In the middle of this site, on a helix of the target, sits an arginine that offers a binder both a positive charge and an exposed backbone. The target is YedF, a sulfurtransferase-like selenium metabolism protein from Actinomycetota; the sequence used may be only one of its domains. The binder is a 64-residue helical minibinder.

Target sequence: MTKRILMTADHIGADDELGRVLARNFLYALARDPKPPVAVMLMHSAVRLACEGSGSLDDLKLLEESGVAVAACGTCLDYLGLKDQLAVGQVGTMLDGVSAMLGDEAVLTIR
Starting binder: SKEEYKKWLKKVLRFYKRMLKELKKEYAKAVKKKDAKKAAHAADRIIRIKFEIKETKKELKALD

Predicted structure:
Amino acid sequence: MTKRILMTADHIGADDELGRVLARNFLYALARDPKPPVAVMLMHSAVRLACEGSGSLDDLKLLEESGVAVAACGTCLDYLGLKDQLAVGQVGTMLDGVSAMLGDEAVLTIR
Amino acid sequence: SKEEYKKWLKKVLRFYKRMLKELKKEYAKAVKKKDAKKAAHAADRIIRIKFEIKETKKELKALD
Repeated sequence: MTKRILMTADHIGADDELGRVLARNFLYALARDPKPPVAVMLMHSAVRLACEGSGSLDDLKLLEESGVAVAACGTCLDYLGLKDQLAVGQVGTMLDGVSAMLGDEAVLTIR
Repeated sequence: SKEEYKKWLKKVLRFYKRMLKELKKEYAKAVKKKDAKKAAHAADRIIRIKFEIKETKKELKALD
């Protein structure tokens, strides 16, 4: 069974230090699982995880090395002023995101 | 299986070793340009990658 991961924030649960640690730890663990997802989709503040200065860059790069598609919401990057700072993955559209969510693969939302 | 897991760890180790080489070049470039922010970020990543290489080698040895 192949899965897609949707992250909707740069934190899991509350927007505090623990939540940000949890998001970083989640990507660390995901990148080191020998059964990777098909994709990691990043929306809202989660796009920061793929931008320059992020502590998660090497984990996301390892995911890409493993064949995982890493996509960051283009609208979110624009709104946050981060479009020129994307360091890993590709800019994705909401149309592509919706298509993936309506497809046959399970989408697991992390928030 | 144990053999598939070892193959995966070897792949991960090769990735980390390649990334370490690239990061050392990024660090040297940032120092030469006196870009302290980029140099510090590269240095942090180097430290983390070195730790992961050590842990990955240790895990491979434990599977022998």

Everything reported here, structures and outcomes alike, is a computed expectation: plausible, but never measured.

The arginine is R32. Around it lie Y28, the loop residues D33 and P34, and a second patch built from D58, K61, L62 and E65. In the starting model, binder helix 1 placed W8 against R32, D33, P34 and S66, F15 against K61, L62 and E65, and R18 in a salt bridge with E65. Helix 2 added R45, paired with D58, and E52, paired with R32 and hydrogen-bonded to Y28. Below, replaced residues belong to the binder, and the residues they touch belong to the target unless noted.

## Trial 1: R18E + H41F + E52A

Three replacements went into the starting design. R18 formed a salt bridge with E65, H41 rested on G53, and E52 bonded to Y28 and R32.

Engineered into the best design so far, R18E + H41F + E52A was predicted to loosen binding to the target, so the starting design stayed in place. The model gave no trustworthy placement, so no new contacts can be read. One likely contributor is R18E, which would set a negative charge facing E65.

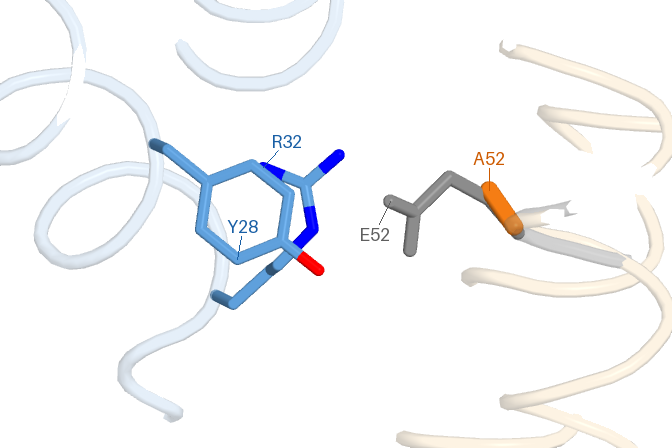
E52A near target residues Y28 and R32, with the old side chain gray, the new one orange and the target blue, laid onto the earlier design's pose. In every panel, a dashed line is a polar contact in that particular model; some don't hold up in repeat predictions, and the text doesn't count them.

## Trial 2: F15V + R48Y

F15, on helix 1, covered K61, L62 and E65. R48, on helix 2, only grazed G55.

As for F15V + R48Y, the binder was predicted to end up binding far worse, and the pair was dropped. The pose was again too uncertain to show new contacts. Valine is smaller than phenylalanine and has no ring, so it probably covered less of the K61 and L62 surface; the share owed to R48Y is unknown.

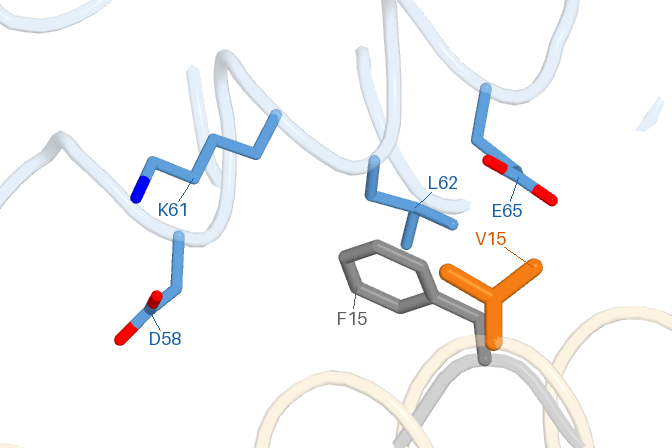
F15V beside target residues D58, K61, L62 and E65, laid onto the earlier design's pose.

## Trial 3: R45D + R48W

R45 held a salt bridge with D58, although K61, another positive charge, was close. R48 still made only slight contact with G55.

The predicted annotation for R45D + R48W was strongly affinity-reducing, and the best design so far was unchanged. No reliable interface came out of the model. R45D probably hurt by bringing one acid up to another, D58.

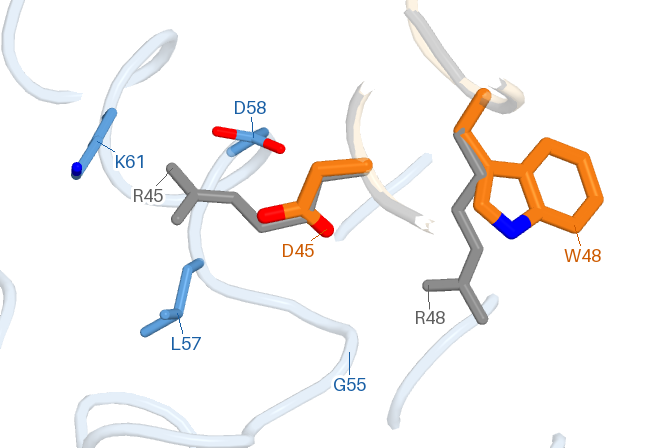
R45D and R48W near target residues G55, L57, D58 and K61, laid onto the earlier design's pose.

## Trial 4: V12I + M19L + K38R

V12 lightly touched L62, M19 rested on K61, and K38 had no lasting contact with the target.

With V12I + M19L + K38R applied to the binder, binding was predicted to go up, a plain gain, and all three were carried forward. I12 still only brushed L62, L19 now lay against D58, and R38 formed a salt bridge with the binder's own E52. These contacts don't clearly explain the gain, and the trial can't divide it among the three.

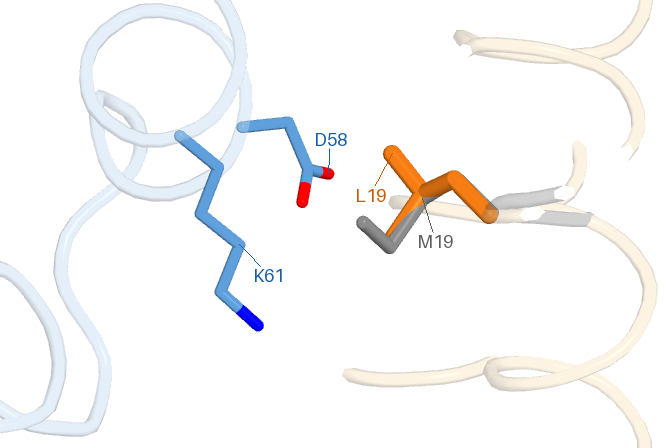
M19L near target residues D58 and K61.

## Trial 5: L9Y + F15T + R48H

L9 had no steady contact with the target. F15 covered K61, L62 and E65, and R48 was at the edge of G55.

The binder bearing L9Y + F15T + R48H was predicted to underperform the best design so far by a wide margin, and it was set aside. Its contacts could not be assigned with confidence. Threonine is smaller and more polar than phenylalanine, a likely poor match for the surface around L62.

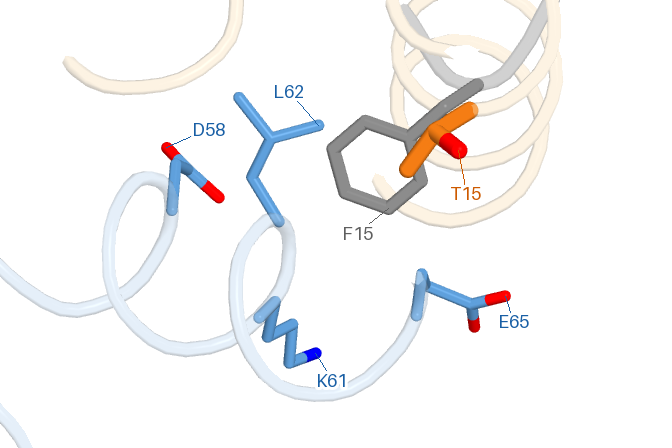
F15T facing target residues D58, K61, L62 and E65.

## Trial 6: R45Y + I49L

R45 paired with D58, and I49, one turn further along helix 2, rested on the same aspartate.

Engineered into the best design so far, R45Y + I49L was predicted to loosen binding greatly, and neither was kept. The model did not settle on a dependable pose. Tyrosine carries no positive charge to answer D58, which is the likeliest problem, though I49L was never tested apart from it.

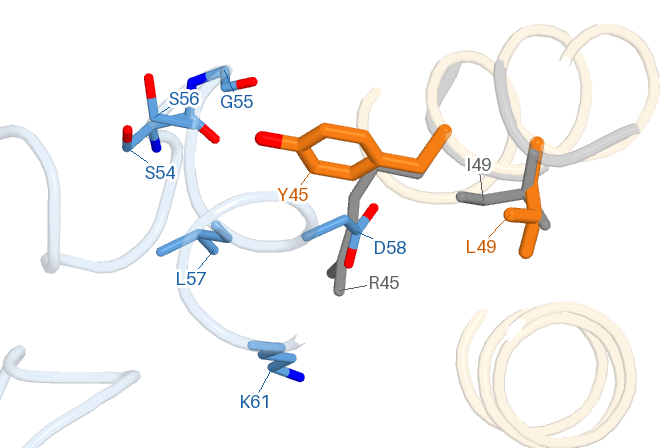
R45Y and I49L near target residues S54, G55, S56, L57, D58 and K61, laid onto the earlier design's pose.

## Trial 7: I12V + L19R

I12V restored the starting residue at a position that only brushed L62. L19 lay against D58.

As for I12V + L19R, the binder was predicted to end up binding far better, and both were carried forward. R19 formed a salt bridge with D58 and lay along K61, despite the like charge there. V12 now rested on R32, and E59 gained a salt bridge with R32. The new charge pairing with D58 is the probable main reason, though I12V came with it.

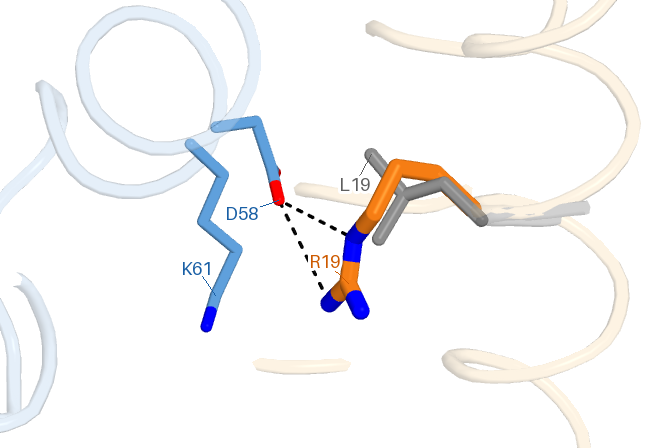
L19R near target residues D58 and K61.

## Trial 8: V12I + Y16H + E52Y

V12 rested on R32 and Y16 on L62, while E52 bonded to Y28 and R32.

The predicted annotation for V12I + Y16H + E52Y was strongly affinity-reducing, and the best design so far stood. I12 reached both R32 and L62, but H16 made only marginal contact with them. Y52 stayed on Y28 without the salt bridge to R32. Histidine's smaller, more polar ring may have covered L62 less well than tyrosine's.

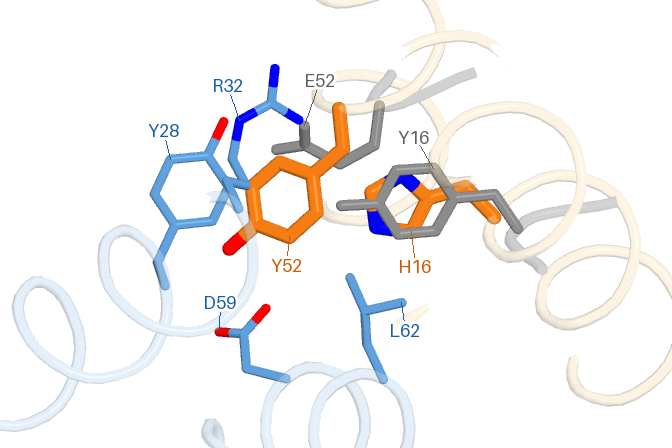
E52Y and Y16H near target residues Y28, R32, D59 and L62.

## Trial 9: L9F + F15Y

L9 had slight contact with R32, and F15 covered K61, L62 and E65.

With L9F + F15Y applied to the binder, binding was predicted to go down sharply, and the pair was not kept. The modelled placement was too doubtful to list contacts. F15Y keeps the ring but adds a polar hydroxyl, which may suit the surface near L62 less well; L9F could equally be at fault.

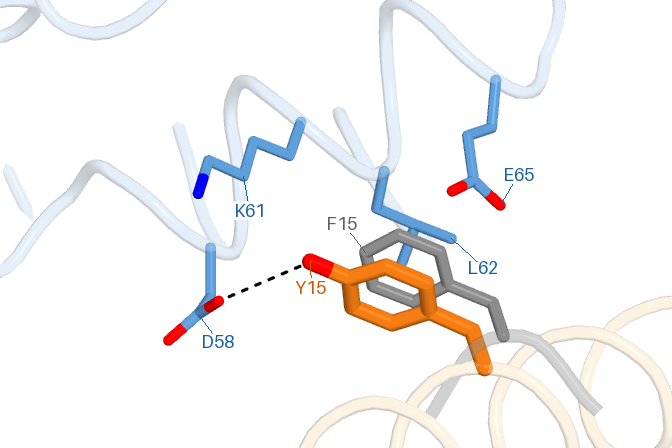
F15Y near target residues D58, K61, L62 and E65.

## Trial 10: V12I + F51M

V12 rested on R32. F51 had no steady contact with the target.

The binder bearing V12I + F51M was predicted to underperform the best design so far, a plain loss, and it was not adopted. I12 had only light contact with R32 and L62, and M51 still touched nothing steadily. Y16 gained a hydrogen bond to R32 and H41 one to the backbone of G53, while R48 lost its bond to the backbone of G55. Such a mixed set of changes doesn't explain the result.

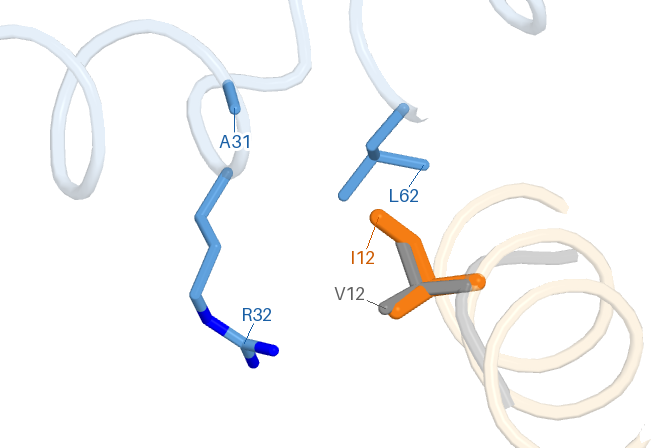
V12I near target residues A31, R32 and L62.

## Trial 11: L9T + H41A

L9 touched R32 lightly. H41 rested on G53 and hydrogen-bonded to the backbone of S54.

Engineered into the best design so far, L9T + H41A was predicted to loosen binding greatly, and it went no further. Neither new residue held a steady contact. Y16 gained a hydrogen bond to R32, but V12 and E59 lost their contacts with that arginine. Alanine is too small and nonpolar to replace what H41 did at the loop, a likely part of the loss.

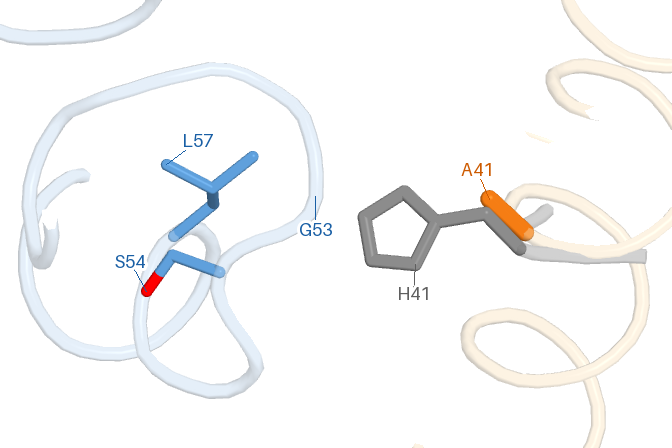
H41A near target residues G53, S54 and L57.

## Trial 12: W8R + E52N

W8 rested on R32, D33, P34 and S66, with a hydrogen bond to the backbone of R32. E52 bonded to Y28 and R32.

As for W8R + E52N, the binder was predicted to end up binding better, a plain gain, and both were carried forward. R8 hydrogen-bonded to S66 and to the backbones of A31 and D33, and lay against D33 and P34. N52 kept only its packing on Y28, while Y16 and T56 gained hydrogen bonds to R32. Arginine's positive charge probably suits the surroundings of D33, though E52N may have contributed.

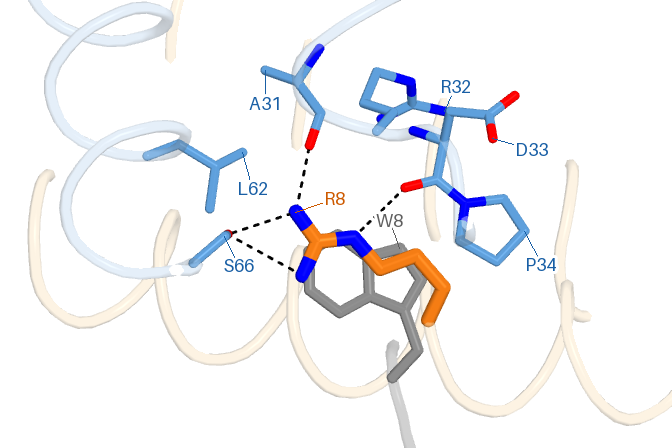
W8R near target residues A31, R32, D33, P34, L62 and S66.

## Trial 13: R8Y + E55D + E59K

R8 held the network around D33 and S66. E55 had no steady contact, and E59 formed a salt bridge with R32.

The predicted annotation for R8Y + E55D + E59K was strongly affinity-reducing, and the best design so far was unchanged. Y8 kept the backbone hydrogen bonds to A31 and D33 but lost the one to S66. D55 gained a salt bridge with R32 and a hydrogen bond to Y28. K59, however, put a positive charge close to R32, a likely source of repulsion.

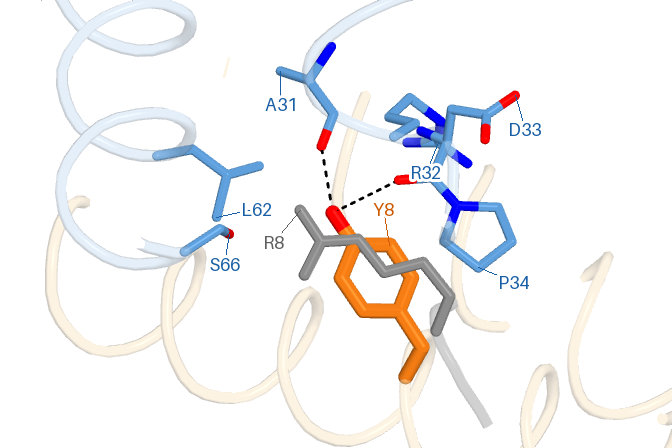
R8Y near target residues A31, R32, D33, P34, L62 and S66.

## Trial 14: E4F + Y5M + N52Y

E4 and Y5, near the start of helix 1, had only passing contact with P34, E4 also with K35 and Y5 with R32. N52 rested on Y28.

With E4F + Y5M + N52Y applied to the binder, binding was predicted to stay flat, and the best design so far was kept. F4 and M5 both settled against P34, and Y52 remained on Y28. The extra nonpolar contact with P34 brought no predicted benefit, and the contacts don't show why.

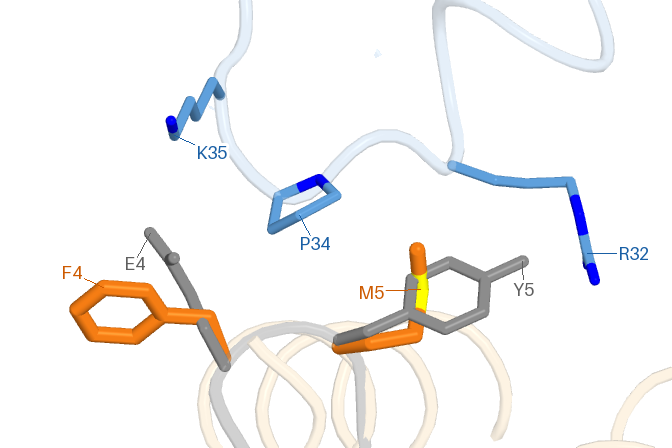
Y5M and E4F near target residues R32, P34 and K35.

## Trial 15: V12I + F15Y + N52Y

V12 rested on R32 and L62, F15 on K61, L62 and E65, and N52 on Y28.

The binder bearing V12I + F15Y + N52Y was predicted to underperform the best design so far, a plain loss, and was left behind. All three positions kept their packing, and Y15 added a hydrogen bond to the backbone of D58. Elsewhere, R8 lost its contacts with D33. That may account for part of the drop, but not for which replacement caused it.

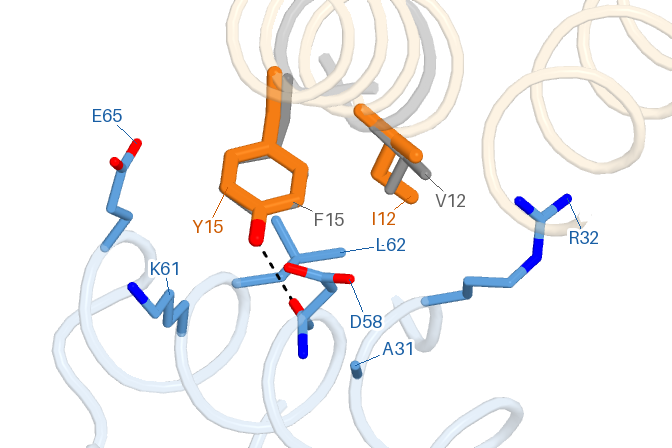
F15Y and V12I near target residues A31, R32, D58, K61, L62 and E65.

## Trial 16: R19N + N52L

R19 formed a salt bridge with D58 and lay along K61. N52 rested on Y28.

Engineered into the best design so far, R19N + N52L was predicted to loosen binding greatly, and it was rejected. N19 kept a hydrogen bond to D58 but lost the charge pairing and the contact with K61, while L52 still covered Y28. The missing positive charge at position 19 is the likelier cause.

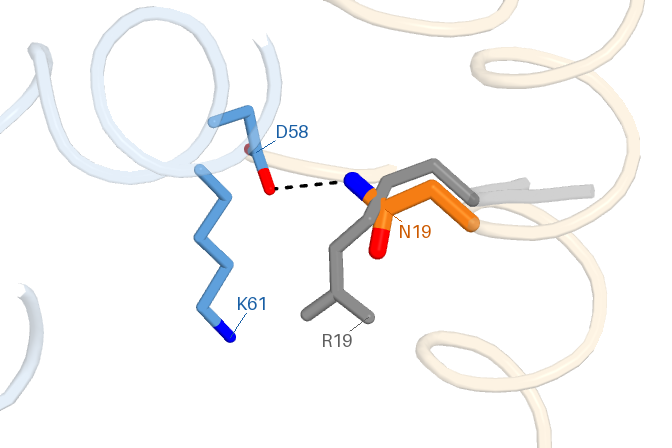
R19N near target residues D58 and K61.

## Trial 17: R8D + T56W

R8 held its network around D33 and S66, and T56 hydrogen-bonded to R32.

As for R8D + T56W, the binder was predicted to end up binding far worse, and the best design so far remained in place. The model offered no credible new interface. R8D would put an acid beside D33, where repulsion is likely, while the effect of T56W remains unseparated.

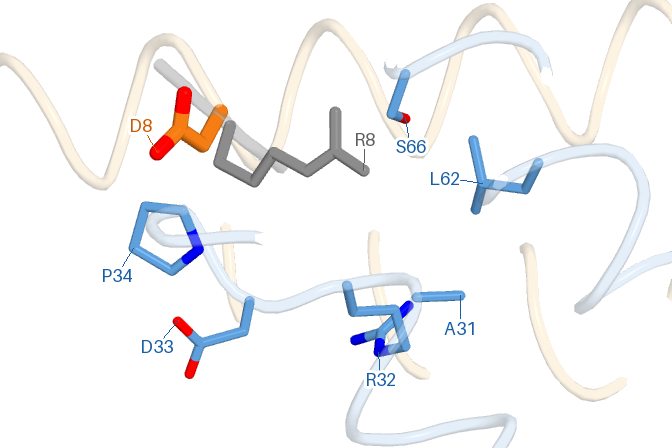
R8D near target residues A31, R32, D33, P34, L62 and S66, laid onto the earlier design's pose.

## What this target wants from a binder

The best design overall was the one reached in trial 12. It differs from the start by W8R, M19R, K38R and E52N, and is predicted to bind far better.

Final binder: SKEEYKKRLKKVLRFYKRRLKELKKEYAKAVKKKDAKRAAHAADRIIRIKFNIKETKKELKALD

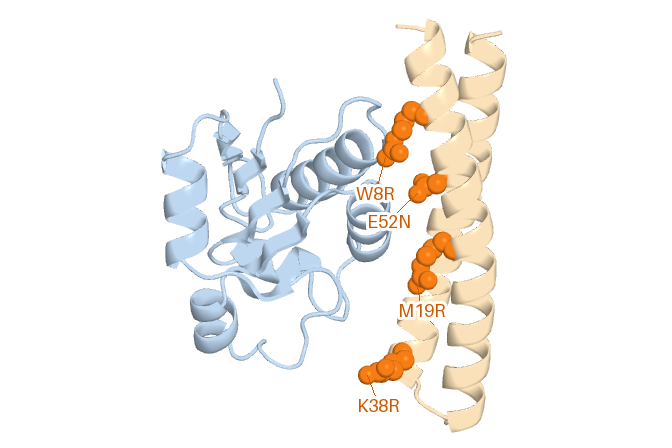
The whole final complex, with the target pale blue, the binder pale orange and the side chains that differ from the start shown as orange spheres.

The predictions favor positive charge facing the target's acids. Arginine at 19 and 45 answers D58, arginine at 18 answers E65, and arginine at 8 suits the loop at D33 and S66. Every replacement tried at 18 or 45 lost, as did those that removed arginine from 8 or 19, though always in company. Acids at 8, 18 and 45 look especially unwise.

Near R32 the preference reverses: E59 is worth keeping, and a lysine there is best avoided. Y16 and T56 also appear useful as hydrogen-bonding partners for R32.

Position 15 favors phenylalanine over K61, L62 and E65. Valine, threonine and tyrosine all appeared only in losing trials, so neither a smaller side chain nor an added hydroxyl looks promising. Histidine at 41 seems to suit the G53 and S54 loop better than phenylalanine or alanine. Arginine at 48 is the cautious choice, since its replacements were tested only alongside other risky ones.

Two positions remain open. Valine at 12 is the safer choice, because isoleucine appeared in one winning trial and three losing ones. At 52, asparagine works in the best design, but tyrosine appeared in both neutral and losing trials, so contact with Y28 alone doesn't predict success. Testing these replacements singly would resolve the most doubt.